# Reading a Nanobody Interface: The Acidic Strand of a DUF3006 Protein

The most distinctive feature of this site is an aspartate on an exposed strand, followed by a phenylalanine and a second aspartate. The strand belongs to a DUF3006 domain-containing protein from Chitinophaga, and the binder facing it is a nanobody. Every structure and every verdict on binding here was computed, not measured.

Target sequence: MEQFTLDFDLDGKGYIVVVTPQTMPDGTIYNARLEDLDIRFLPAEDGSLLPVSTTGADPRLLNAIATRILERVNAKNRGKDMGSIP

Starting nanobody sequence: QVQLVESGGGLVQAGGSLRLSCAASGFTISGYSMGWYRQAPGKEREFVAAIKSNGDRAYYADSVKGRFTISRDNAKNTVYLQMNSLKPEDTAVYYCAVIPHGSSDGDNYDDYWGQGTQVTVSS

Modelled complex:
């Protein structure tokens, strides 16, 4: 699965996060690289993503990344444009 | 008509350097983060580098850190990738892309990618 990039602001700070999907037999893991921090997101049964080994990362940042990963993945799976650069 | 046109690719010996350019038209890059990606034959497209809209922060894949430098010239509506100490593993088509800034749900997966420029590094 191809890497993709998230660009967003949180609390007035800008972030670029490179996401590397890793397909496993029981689901897709998403590895997020944020500067020098690596965050692994595991699929949960309710459809959410759970961050792993994230001591030192802001929980609001983890949620922002997880949410945007899911939106990107859901839009691509539907094969439809969810939005456009104006 | 939004376009991104990559240029500056070519054949170079290992250890050499190339400078890629990405000229944008139909929009102004000053409001957008910009990135470079590459795709080698038989492989998925991978991230190379990104630069924030204001140019203050740059991000690099580990495989290119210390060798590649991304920069932008908003007055010329152009993004650059300086590639030094090139290795055969850097052989790929290099694509420039707009990185959409998401304020809520979902990023744009649109066709704001260039056609790509081939970089071939021989040993």
């Amino acid at each position: 699965m191809e890497q993709f990039t998230l660009d967003f602001d949180l609390d007035g700070k800008g972030y670029i996060v490179v996401v590397t999907p890793q397909t496993m037999p029981d689901g897709t893991i998403y590895n997020a690289r944020l500067e020098d921090l690596d965050i692994r997101f595991l699929p949960a049964e309710d459809g959410s993503l759970l961050p792993v080994s994230t001591t030192g990362a802001d929980p609001r940042l983890l949620n922002a990344i997880a949410t945007r990963i899911l939106e990107r993945v859901n839009a691509k799976n539907r094969g439809k444009d969810m939005g456009s650069i104006p | 008509q939004v376009q991104l046109v990559e240029s500056g690719g070519g054949l170079v010996q290992a250890g050499g350097s190339l400078r890629l350019s990405c000229a944008a038209s139909g929009f102004t890059i000053s409001g957008y983060s910009m990135g470079w990606y590459r795709q080698a034959p038989g492989k998925e497209r991978e991230f190379v580098a990104a630069i924030k809209s204001n140019g203050d922060r740059a991000y690099y894949a580990d495989s290119v850190k210390g060798r590649f430098t991304i920069s932008r010239d908003n007055a010329k509506n152009t993004v650059y990738l300086q590639m030094n100490s090139l290795k055969p593993e850097d052989t790929a088509v290099y694509y420039c892309a707009v990185i959409p800034h998401g304020s809520s749900d979902g990023d744009n997966y649109d066709d704001y990618w260039g056609q790509g420029t081939q970089v071939t590094v021989s040993s």

Residues are numbered sequentially along each chain, not by an antibody scheme.

## The Site and the Starting Binder

The target's strand residues are Asp7, Phe8 and Asp9. In the starting model, three binder residues reached Asp7 with their side chains: Ser33 (CDR1) and His101 (CDR3) by hydrogen bonds, and Lys52 (CDR2) by a salt bridge. His101 also hydrogen-bonded to Asp9. Nearby, the binder's Tyr32, Val98 and Tyr112 rested on Ile85 in the target's C-terminal tail, while its Tyr109 lay against Arg72 on a target helix. The binder's framework covered the target's first residues. Each mutant below was compared with the running best, which at first was this starting design.

## CDR1 and CDR3 at the Acidic Strand

The first mutant was S33Q/P100R/G102D. In the running best, Ser33 hydrogen-bonded to the target's Asp7, Pro100 only grazed that residue, and Gly102 paired with it backbone to backbone. The S33Q/P100R/G102D variant of the binder was predicted to engage the target less strongly than the running best did, so none of its substitutions was kept. The model settled on no reliable arrangement, so the new contacts cannot be read. One plausible cost is the negative charge of Asp102 beside the target's own Asp7, though three substitutions came together.

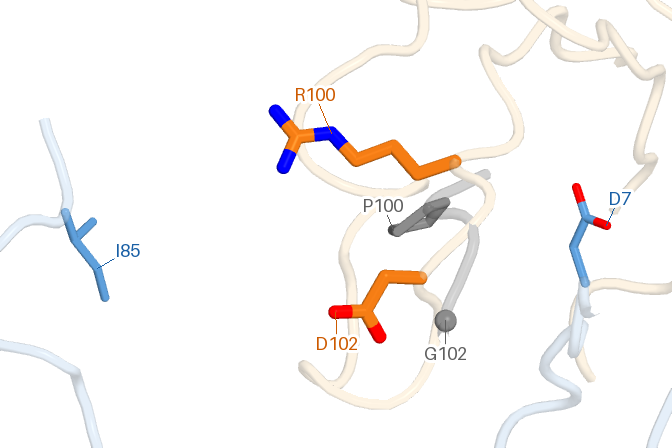
Close-up of the G102D and P100R substitutions (old side chains gray, new ones orange) near the target's Asp7 and Ile85 (blue). These views use one predicted model apiece and draw its polar contacts as dashes; the text goes by what most predictions agree on, which may be fewer bonds.

The next mutant, P100Y/S104L/D105Y, also changed CDR3. Pro100 had its slight contact with the target's Asp7, Ser104 had no lasting contact, and Asp105 brushed the target's Glu71. Together, the three substitutions were predicted to do nothing appreciable, and the running best stayed as it was. Tyr100 still only skimmed Asp7, while Leu104 and Tyr105 held no steady contact. Larger side chains probably gained little here because they found no firm partner.

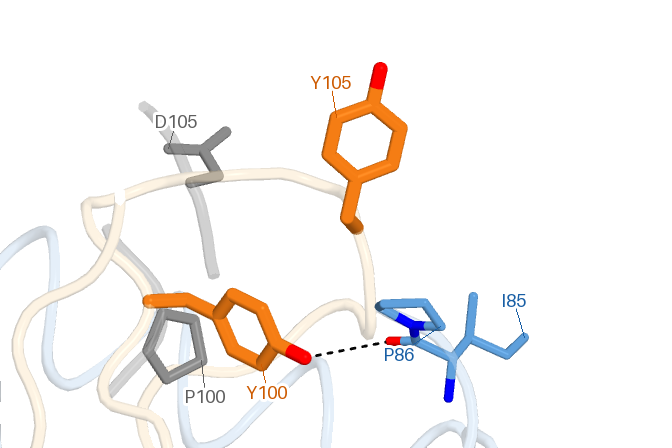
Close-up of the D105Y and P100Y substitutions, with the old binder laid onto the new pose and the target's Ile85 and Pro86 drawn.

In S33T/H101L/D105V, Ser33 and its hydrogen bond to the target's Asp7 were again involved. His101 had hydrogen-bonded to Asp7 and Asp9 and lain across Asp7, Phe8 and Asp9; Asp105 had only grazed Glu71. This mutant was expected to associate less readily with the target than the running best, which was retained. Again the model gave no dependable pose. Leucine offers neither an aromatic ring nor a polar group at position 101, which may have contributed, but the bundle does not isolate it from S33T.

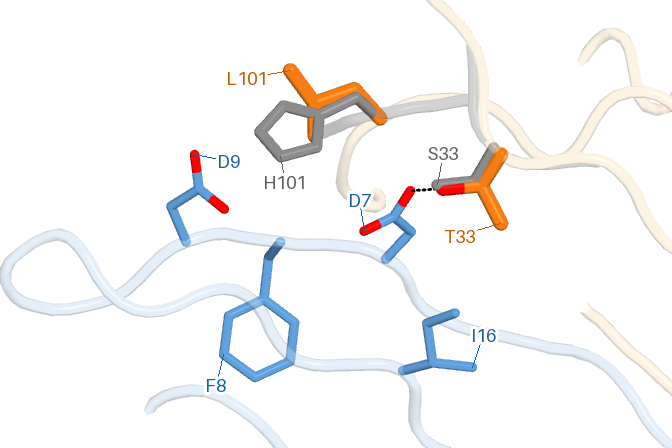
Close-up of the H101L and S33T substitutions beside the target's Asp7, Phe8, Asp9 and Ile16.

## CDR2 Beside the Strand

Y59A/N108H paired a CDR2 substitution with one in CDR3. Tyr59 had packed against the target's Ile16, and Asn108 had no steady contact. The variant was predicted to engage the target about as strongly as the running best did, and neither substitution was carried forward. The pose shifted: Arg57 gained a hydrogen bond to the backbone of the target's Gly14, while His101 lost its bond to Asp9. Ala59 still met Ile16, and His108 touched nothing steadily. The surviving nonpolar contact may explain why the smaller side chain was tolerated.

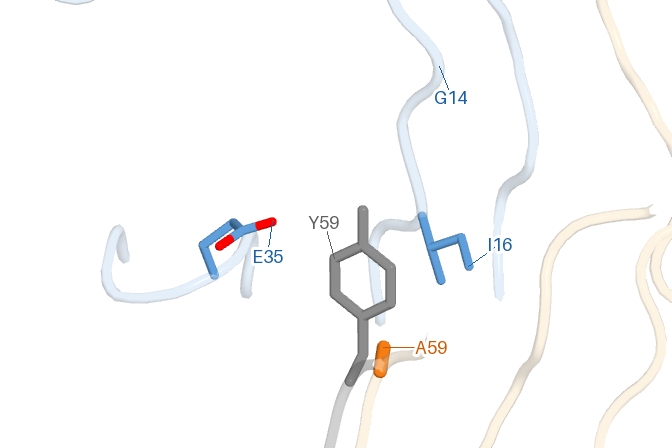
Close-up of the Y59A substitution with the target's Gly14, Ile16 and Glu35.

Lys52, altered in K52W/S104Q, sat in CDR2 with a salt bridge to the target's Asp7 and packing against Gly14 and Ile16. Ser104 made no steady contact. The K52W/S104Q change seemed, by prediction, to hurt, and the running best was unchanged. No trustworthy pose emerged. The likely reason is lost charge: tryptophan is bulky and aromatic but cannot replace lysine's positive charge opposite an aspartate.

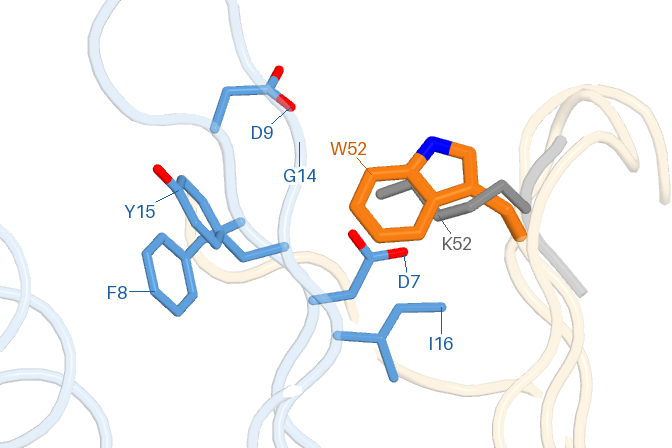
Close-up of the K52W substitution near the target's Asp7, Phe8, Asp9, Gly14, Tyr15 and Ile16.

## The CDR3 Residue Over Phe8

H101F/N108D returned to His101, with its hydrogen bonds to the target's Asp7 and Asp9 and its packing along the strand. Asn108 still had no steady contact. This mutant was modelled as associating about as readily as the running best, so the existing design stood. Phe101 kept packing against Asp7, Phe8 and Asp9 without the side-chain hydrogen bonds, and Asp108 stayed free of steady contact. Retained aromatic packing may have offset the lost polar contacts.

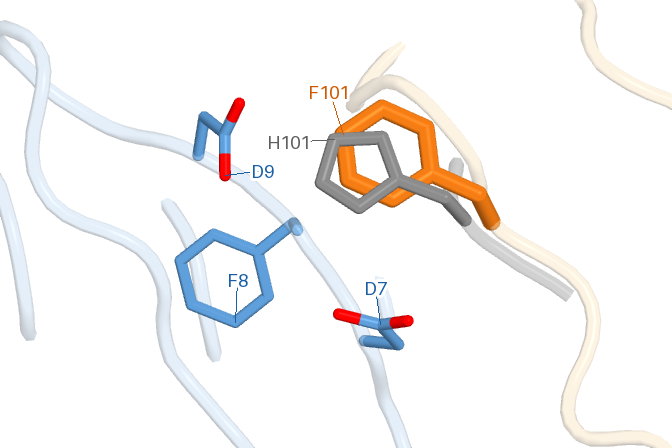
Close-up of the H101F substitution over the target's Asp7, Phe8 and Asp9.

## The Far End of CDR3

D110Y was a single substitution near the end of CDR3, where Asp110 had no steady contact with the target. The D110Y variant was predicted to engage the target more strongly than the running best did, and Tyr110 was carried forward. It packed against the target's Ile85, as did the binder's Phe27, although His101 lost its hydrogen bond to Asp9. An aromatic side chain plausibly suits this nonpolar neighbor better than a charged one.

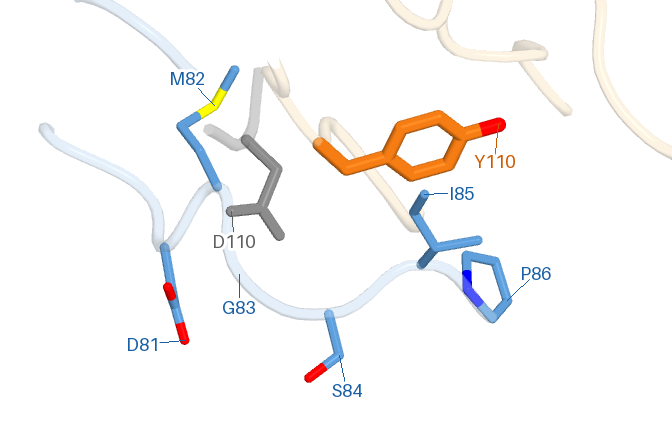
Close-up of the D110Y substitution near the target's Asp81, Met82, Gly83, Ser84, Ile85 and Pro86.

## The Middle of CDR3

H101F/D107S was built on that design. His101 now hydrogen-bonded to the target's Asp7 and packed against Asp7 and Phe8, while Asp107 made only a slight contact with Lys80. The combined change was predicted to help, and both substitutions entered the running best. Phe101 reached across Asp7, Phe8 and Asp9; Ser107 had no steady contact; and the binder's Lys52 gained a hydrogen bond to the backbone of Phe8. Broader aromatic packing is a reasonable explanation, but the share due to D107S is unknown.

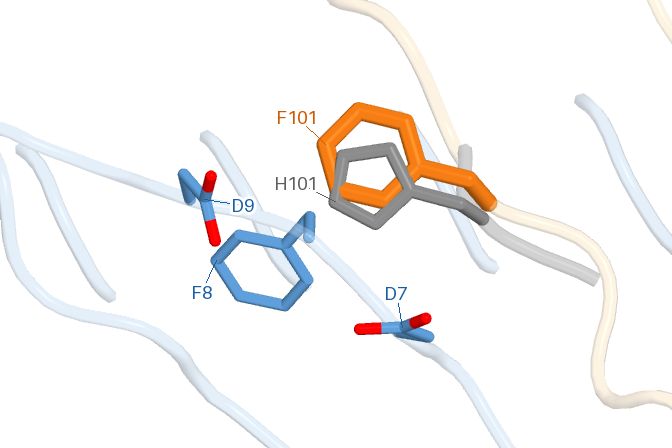
Close-up of the H101F substitution with the target's Asp7, Phe8 and Asp9.

F101H/G106S put histidine back at 101, where Phe101 had been packing along the three strand residues. Gly106 had barely met the target's Glu71. This mutant was expected to associate less readily than the running best, which kept Phe101 and Gly106. His101 regained a hydrogen bond to Asp7 but no longer packed against Asp9; Ser106 rested on Glu71; and Lys52 lost its packing on Asp7 and its bond to the backbone of Phe8. The reduced aromatic contact may have outweighed the added polar one.

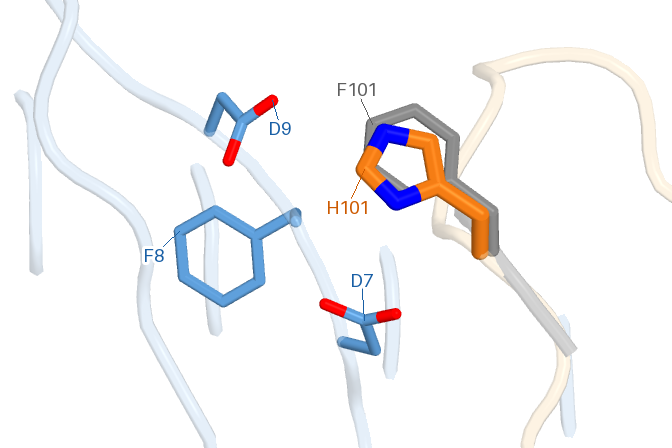
Close-up of the F101H substitution with the target's Asp7, Phe8 and Asp9.

Three CDR3 positions changed in F101Y/G102F/Y109D. Phe101 packed along the strand; Gly102 made backbone hydrogen bonds with the target's Asp7 and Arg68; and Tyr109 packed against Arg72, Ala75 and Lys80. The variant was predicted to engage the target less strongly than the running best did, and nothing was carried forward. Tyr101 kept the strand packing and added a hydrogen bond to Asp9. Phe102 covered Leu6, Arg68, Glu71 and Arg72 and kept its backbone pairing with Asp7, but not the bond to Arg68. Asp109 merely grazed Met82. Elsewhere, Tyr110 and Tyr112 gained packing on Ser84 and the binder's Asp111 a salt bridge with Arg72, while Lys52 lost contacts with Asp7 and Phe8. Replacing a large aromatic with a small acid at 109 may have cost more than the rest gained.

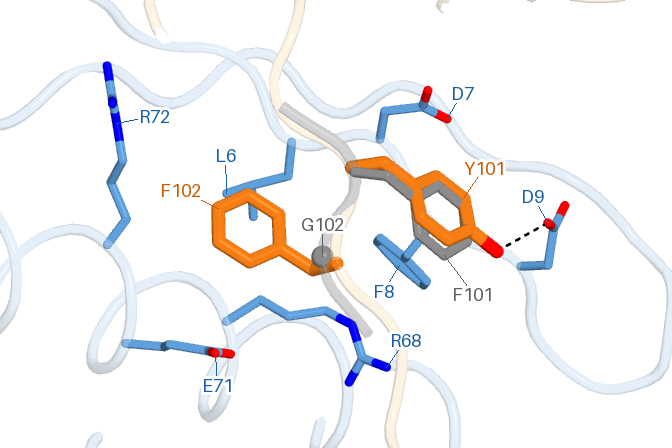
Close-up of the G102F and F101Y substitutions with the target's Leu6, Asp7, Phe8, Asp9, Arg68, Glu71 and Arg72.

## CDR1 at the Target's Tail

Y32H/S107T joined a CDR1 substitution to one in CDR3. Tyr32 packed against the target's Ile85 and hydrogen-bonded to the backbone of Pro86; Ser107 had no steady contact. The pair was predicted to help, and both His32 and Thr107 were kept. His32 preserved those contacts and added packing on Pro86, while Thr107 hydrogen-bonded to Glu71. Tyr109 gained a backbone pairing with Gly83, as Tyr112 lost its bond to that residue's backbone. The additional contacts fit the gain, but do not divide the credit.

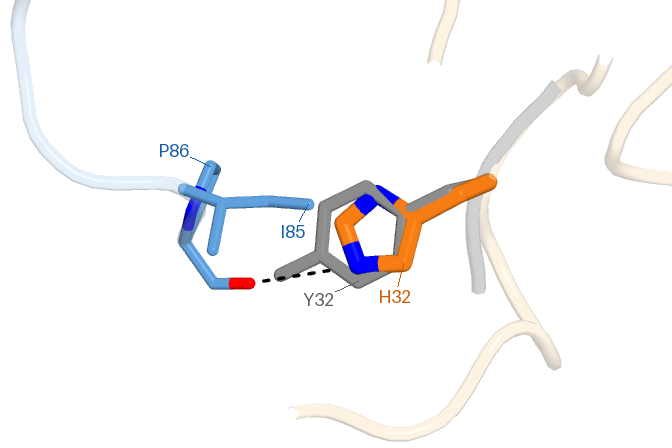
Close-up of the Y32H substitution with the target's Ile85 and Pro86.

## Aromatic Positions Across CDR3

F101W/Y109V altered two packing residues: Phe101 on the acidic strand, and Tyr109, which met Arg72 and Ala75 and paired with the backbone of Gly83. This mutant was modelled as associating far less readily than the running best, which was left intact. Trp101 still packed against Asp7, Phe8 and Asp9, but Val109 reached only Ala75, and His32 lost its packing on Pro86. Valine's smaller, nonaromatic side chain is a plausible part of the loss; the effect of tryptophan remains unresolved.

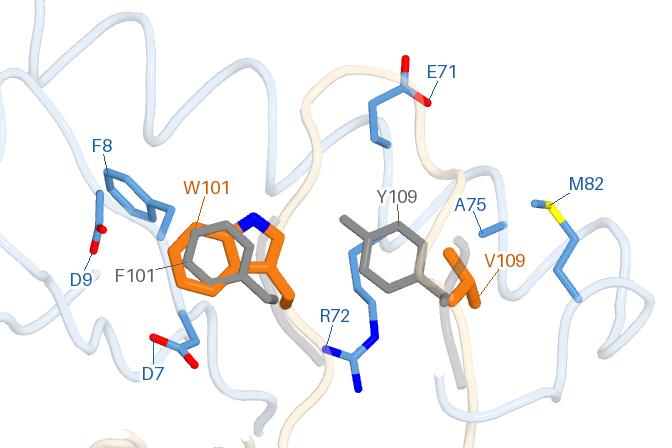
Close-up of the Y109V and F101W substitutions with the target's Asp7, Phe8, Asp9, Glu71, Arg72, Ala75 and Met82.

I29V/G106S involved a CDR1 residue with no steady contact, Ile29, and Gly106, which only brushed the target's Glu71. The variant was predicted to engage the target about as strongly as the running best did, and neither substitution was adopted. Val29 still had no steady contact, and Ser106 met Glu71 only slightly. Little changed at the interface, consistent with the result.

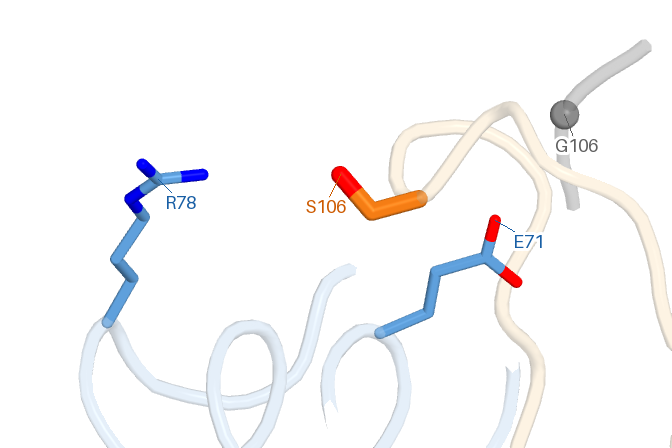
Close-up of the G106S substitution, with the old binder laid onto the new pose and the target's Glu71 and Arg78 drawn.

## CDR1 and CDR3 Together

H32Y/A58T/T107S began from His32 resting on the target's Ile85 and Pro86, with a hydrogen bond to the latter's backbone. Ala58 had no steady contact, and Thr107 hydrogen-bonded to Glu71. The combined change was predicted to hurt, so His32, Ala58 and Thr107 remained. Tyr32 lost the packing on Pro86, Ser107 lost the bond to Glu71, and Tyr109 lost its backbone pairing with Gly83; Thr58 added nothing steady. Those losses probably mattered, although their separate weights are unknown.

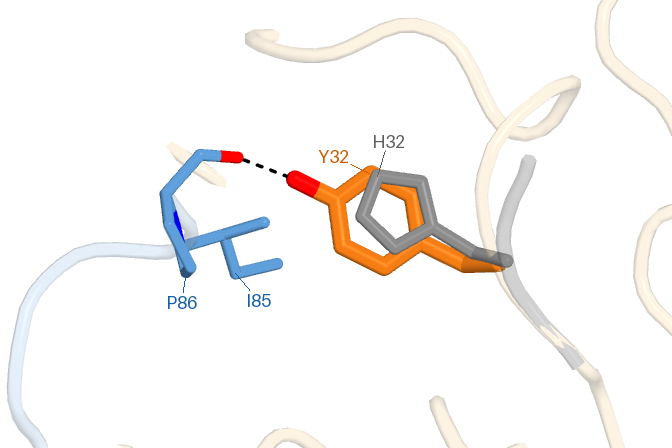
Close-up of the H32Y substitution with the target's Ile85 and Pro86.

## Neighboring Residues on the Strand and Helix

G55T/F101Y/G102F combined a CDR2 position without steady contact, Gly55, with Phe101 on the strand and Gly102, whose backbone bonded to the target's Asp7 and Arg68. This mutant was expected to associate more readily than the running best, and all three substitutions were carried forward. Tyr101 retained the packing and added hydrogen bonds to Asp9, including its backbone. Phe102 kept both backbone interactions while packing against Leu6, Arg68, Glu71 and Arg72. Thr55 made no steady contact. Added polar and aromatic contacts offer a likely explanation, without separating the two CDR3 substitutions.

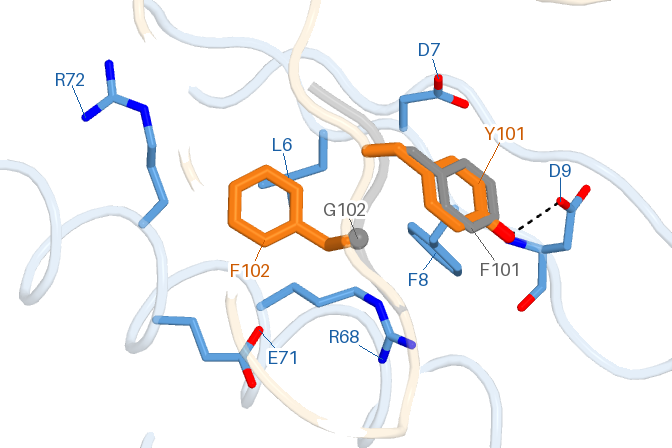
Close-up of the G102F and F101Y substitutions with the target's Leu6, Asp7, Phe8, Asp9, Arg68, Glu71 and Arg72.

Y101R changed only Tyr101, with its packing along the strand and hydrogen bonds to Asp9. The Y101R variant was predicted to engage the target less strongly than the running best did, and Tyr101 stayed. Arg101 formed a salt bridge with Asp9 but lost the strand packing, while Phe102 lost its backbone bond to Arg68 and its packing on Glu71. Here, opposite charge apparently did not compensate for the lost aromatic contact.

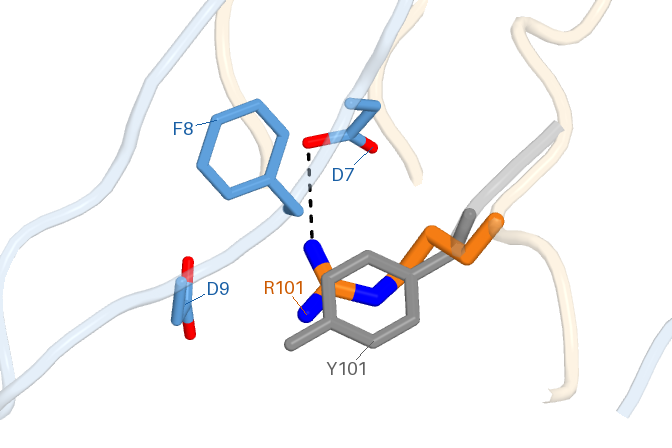
Close-up of the Y101R substitution with the target's Asp7, Phe8 and Asp9.

## What This Target Wants From a Binder

The overall best was the G55T/F101Y/G102F mutant. Relative to the start, it carried Y32H, G55T, H101Y, G102F, D107T and D110Y, and its predicted binding was far better. Confidence in its modelled interface was moderate.

Final nanobody sequence: QVQLVESGGGLVQAGGSLRLSCAASGFTISGHSMGWYRQAPGKEREFVAAIKSNTDRAYYADSVKGRFTISRDNAKNTVYLQMNSLKPEDTAVYYCAVIPYFSSDGTNYYDYWGQGTQVTVSS

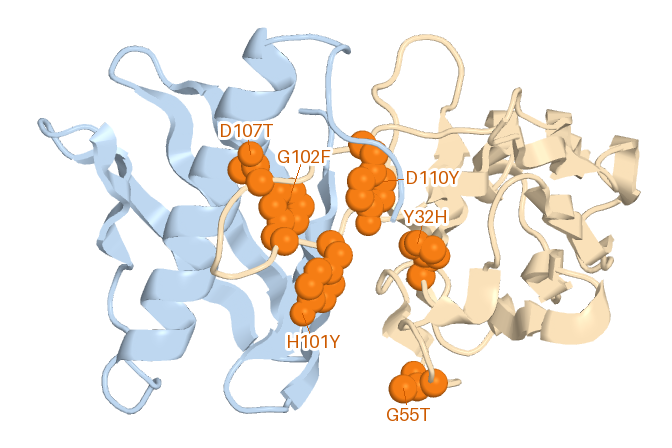
The whole final complex, with the target pale blue, the binder pale orange, and the side chains that differ from the start shown as orange spheres.

On the acidic strand, the predictions favored an aromatic residue at binder position 101, with tyrosine adding polar contact to Asp9. Arginine did worse there on its own; leucine and tryptophan appeared only in weaker combinations. Position 52 favored lysine opposite Asp7, and position 33 is best left as serine, though its replacements were never isolated.

Beside the strand, phenylalanine at 102 suited the surface formed by Leu6, Arg68, Glu71 and Arg72, provided tyrosine remained at 109. Aspartate and valine at 109 both came with losses, but always alongside other changes. Toward the target's tail, tyrosine at 110 had the clearest support, having been changed alone. Histidine at 32 and threonine at 107 were favored as a pair.

The predictions advise against giving up lysine's charge at 52, trading aromatic surface for charge alone at 101, or shrinking Tyr109. Acidic residues facing Asp7 also look risky, though that rests on one mixed mutant. Positions 29, 100, 104, 105, 106 and 108 offered little leverage in the combinations seen, and alanine at 59 was tolerated.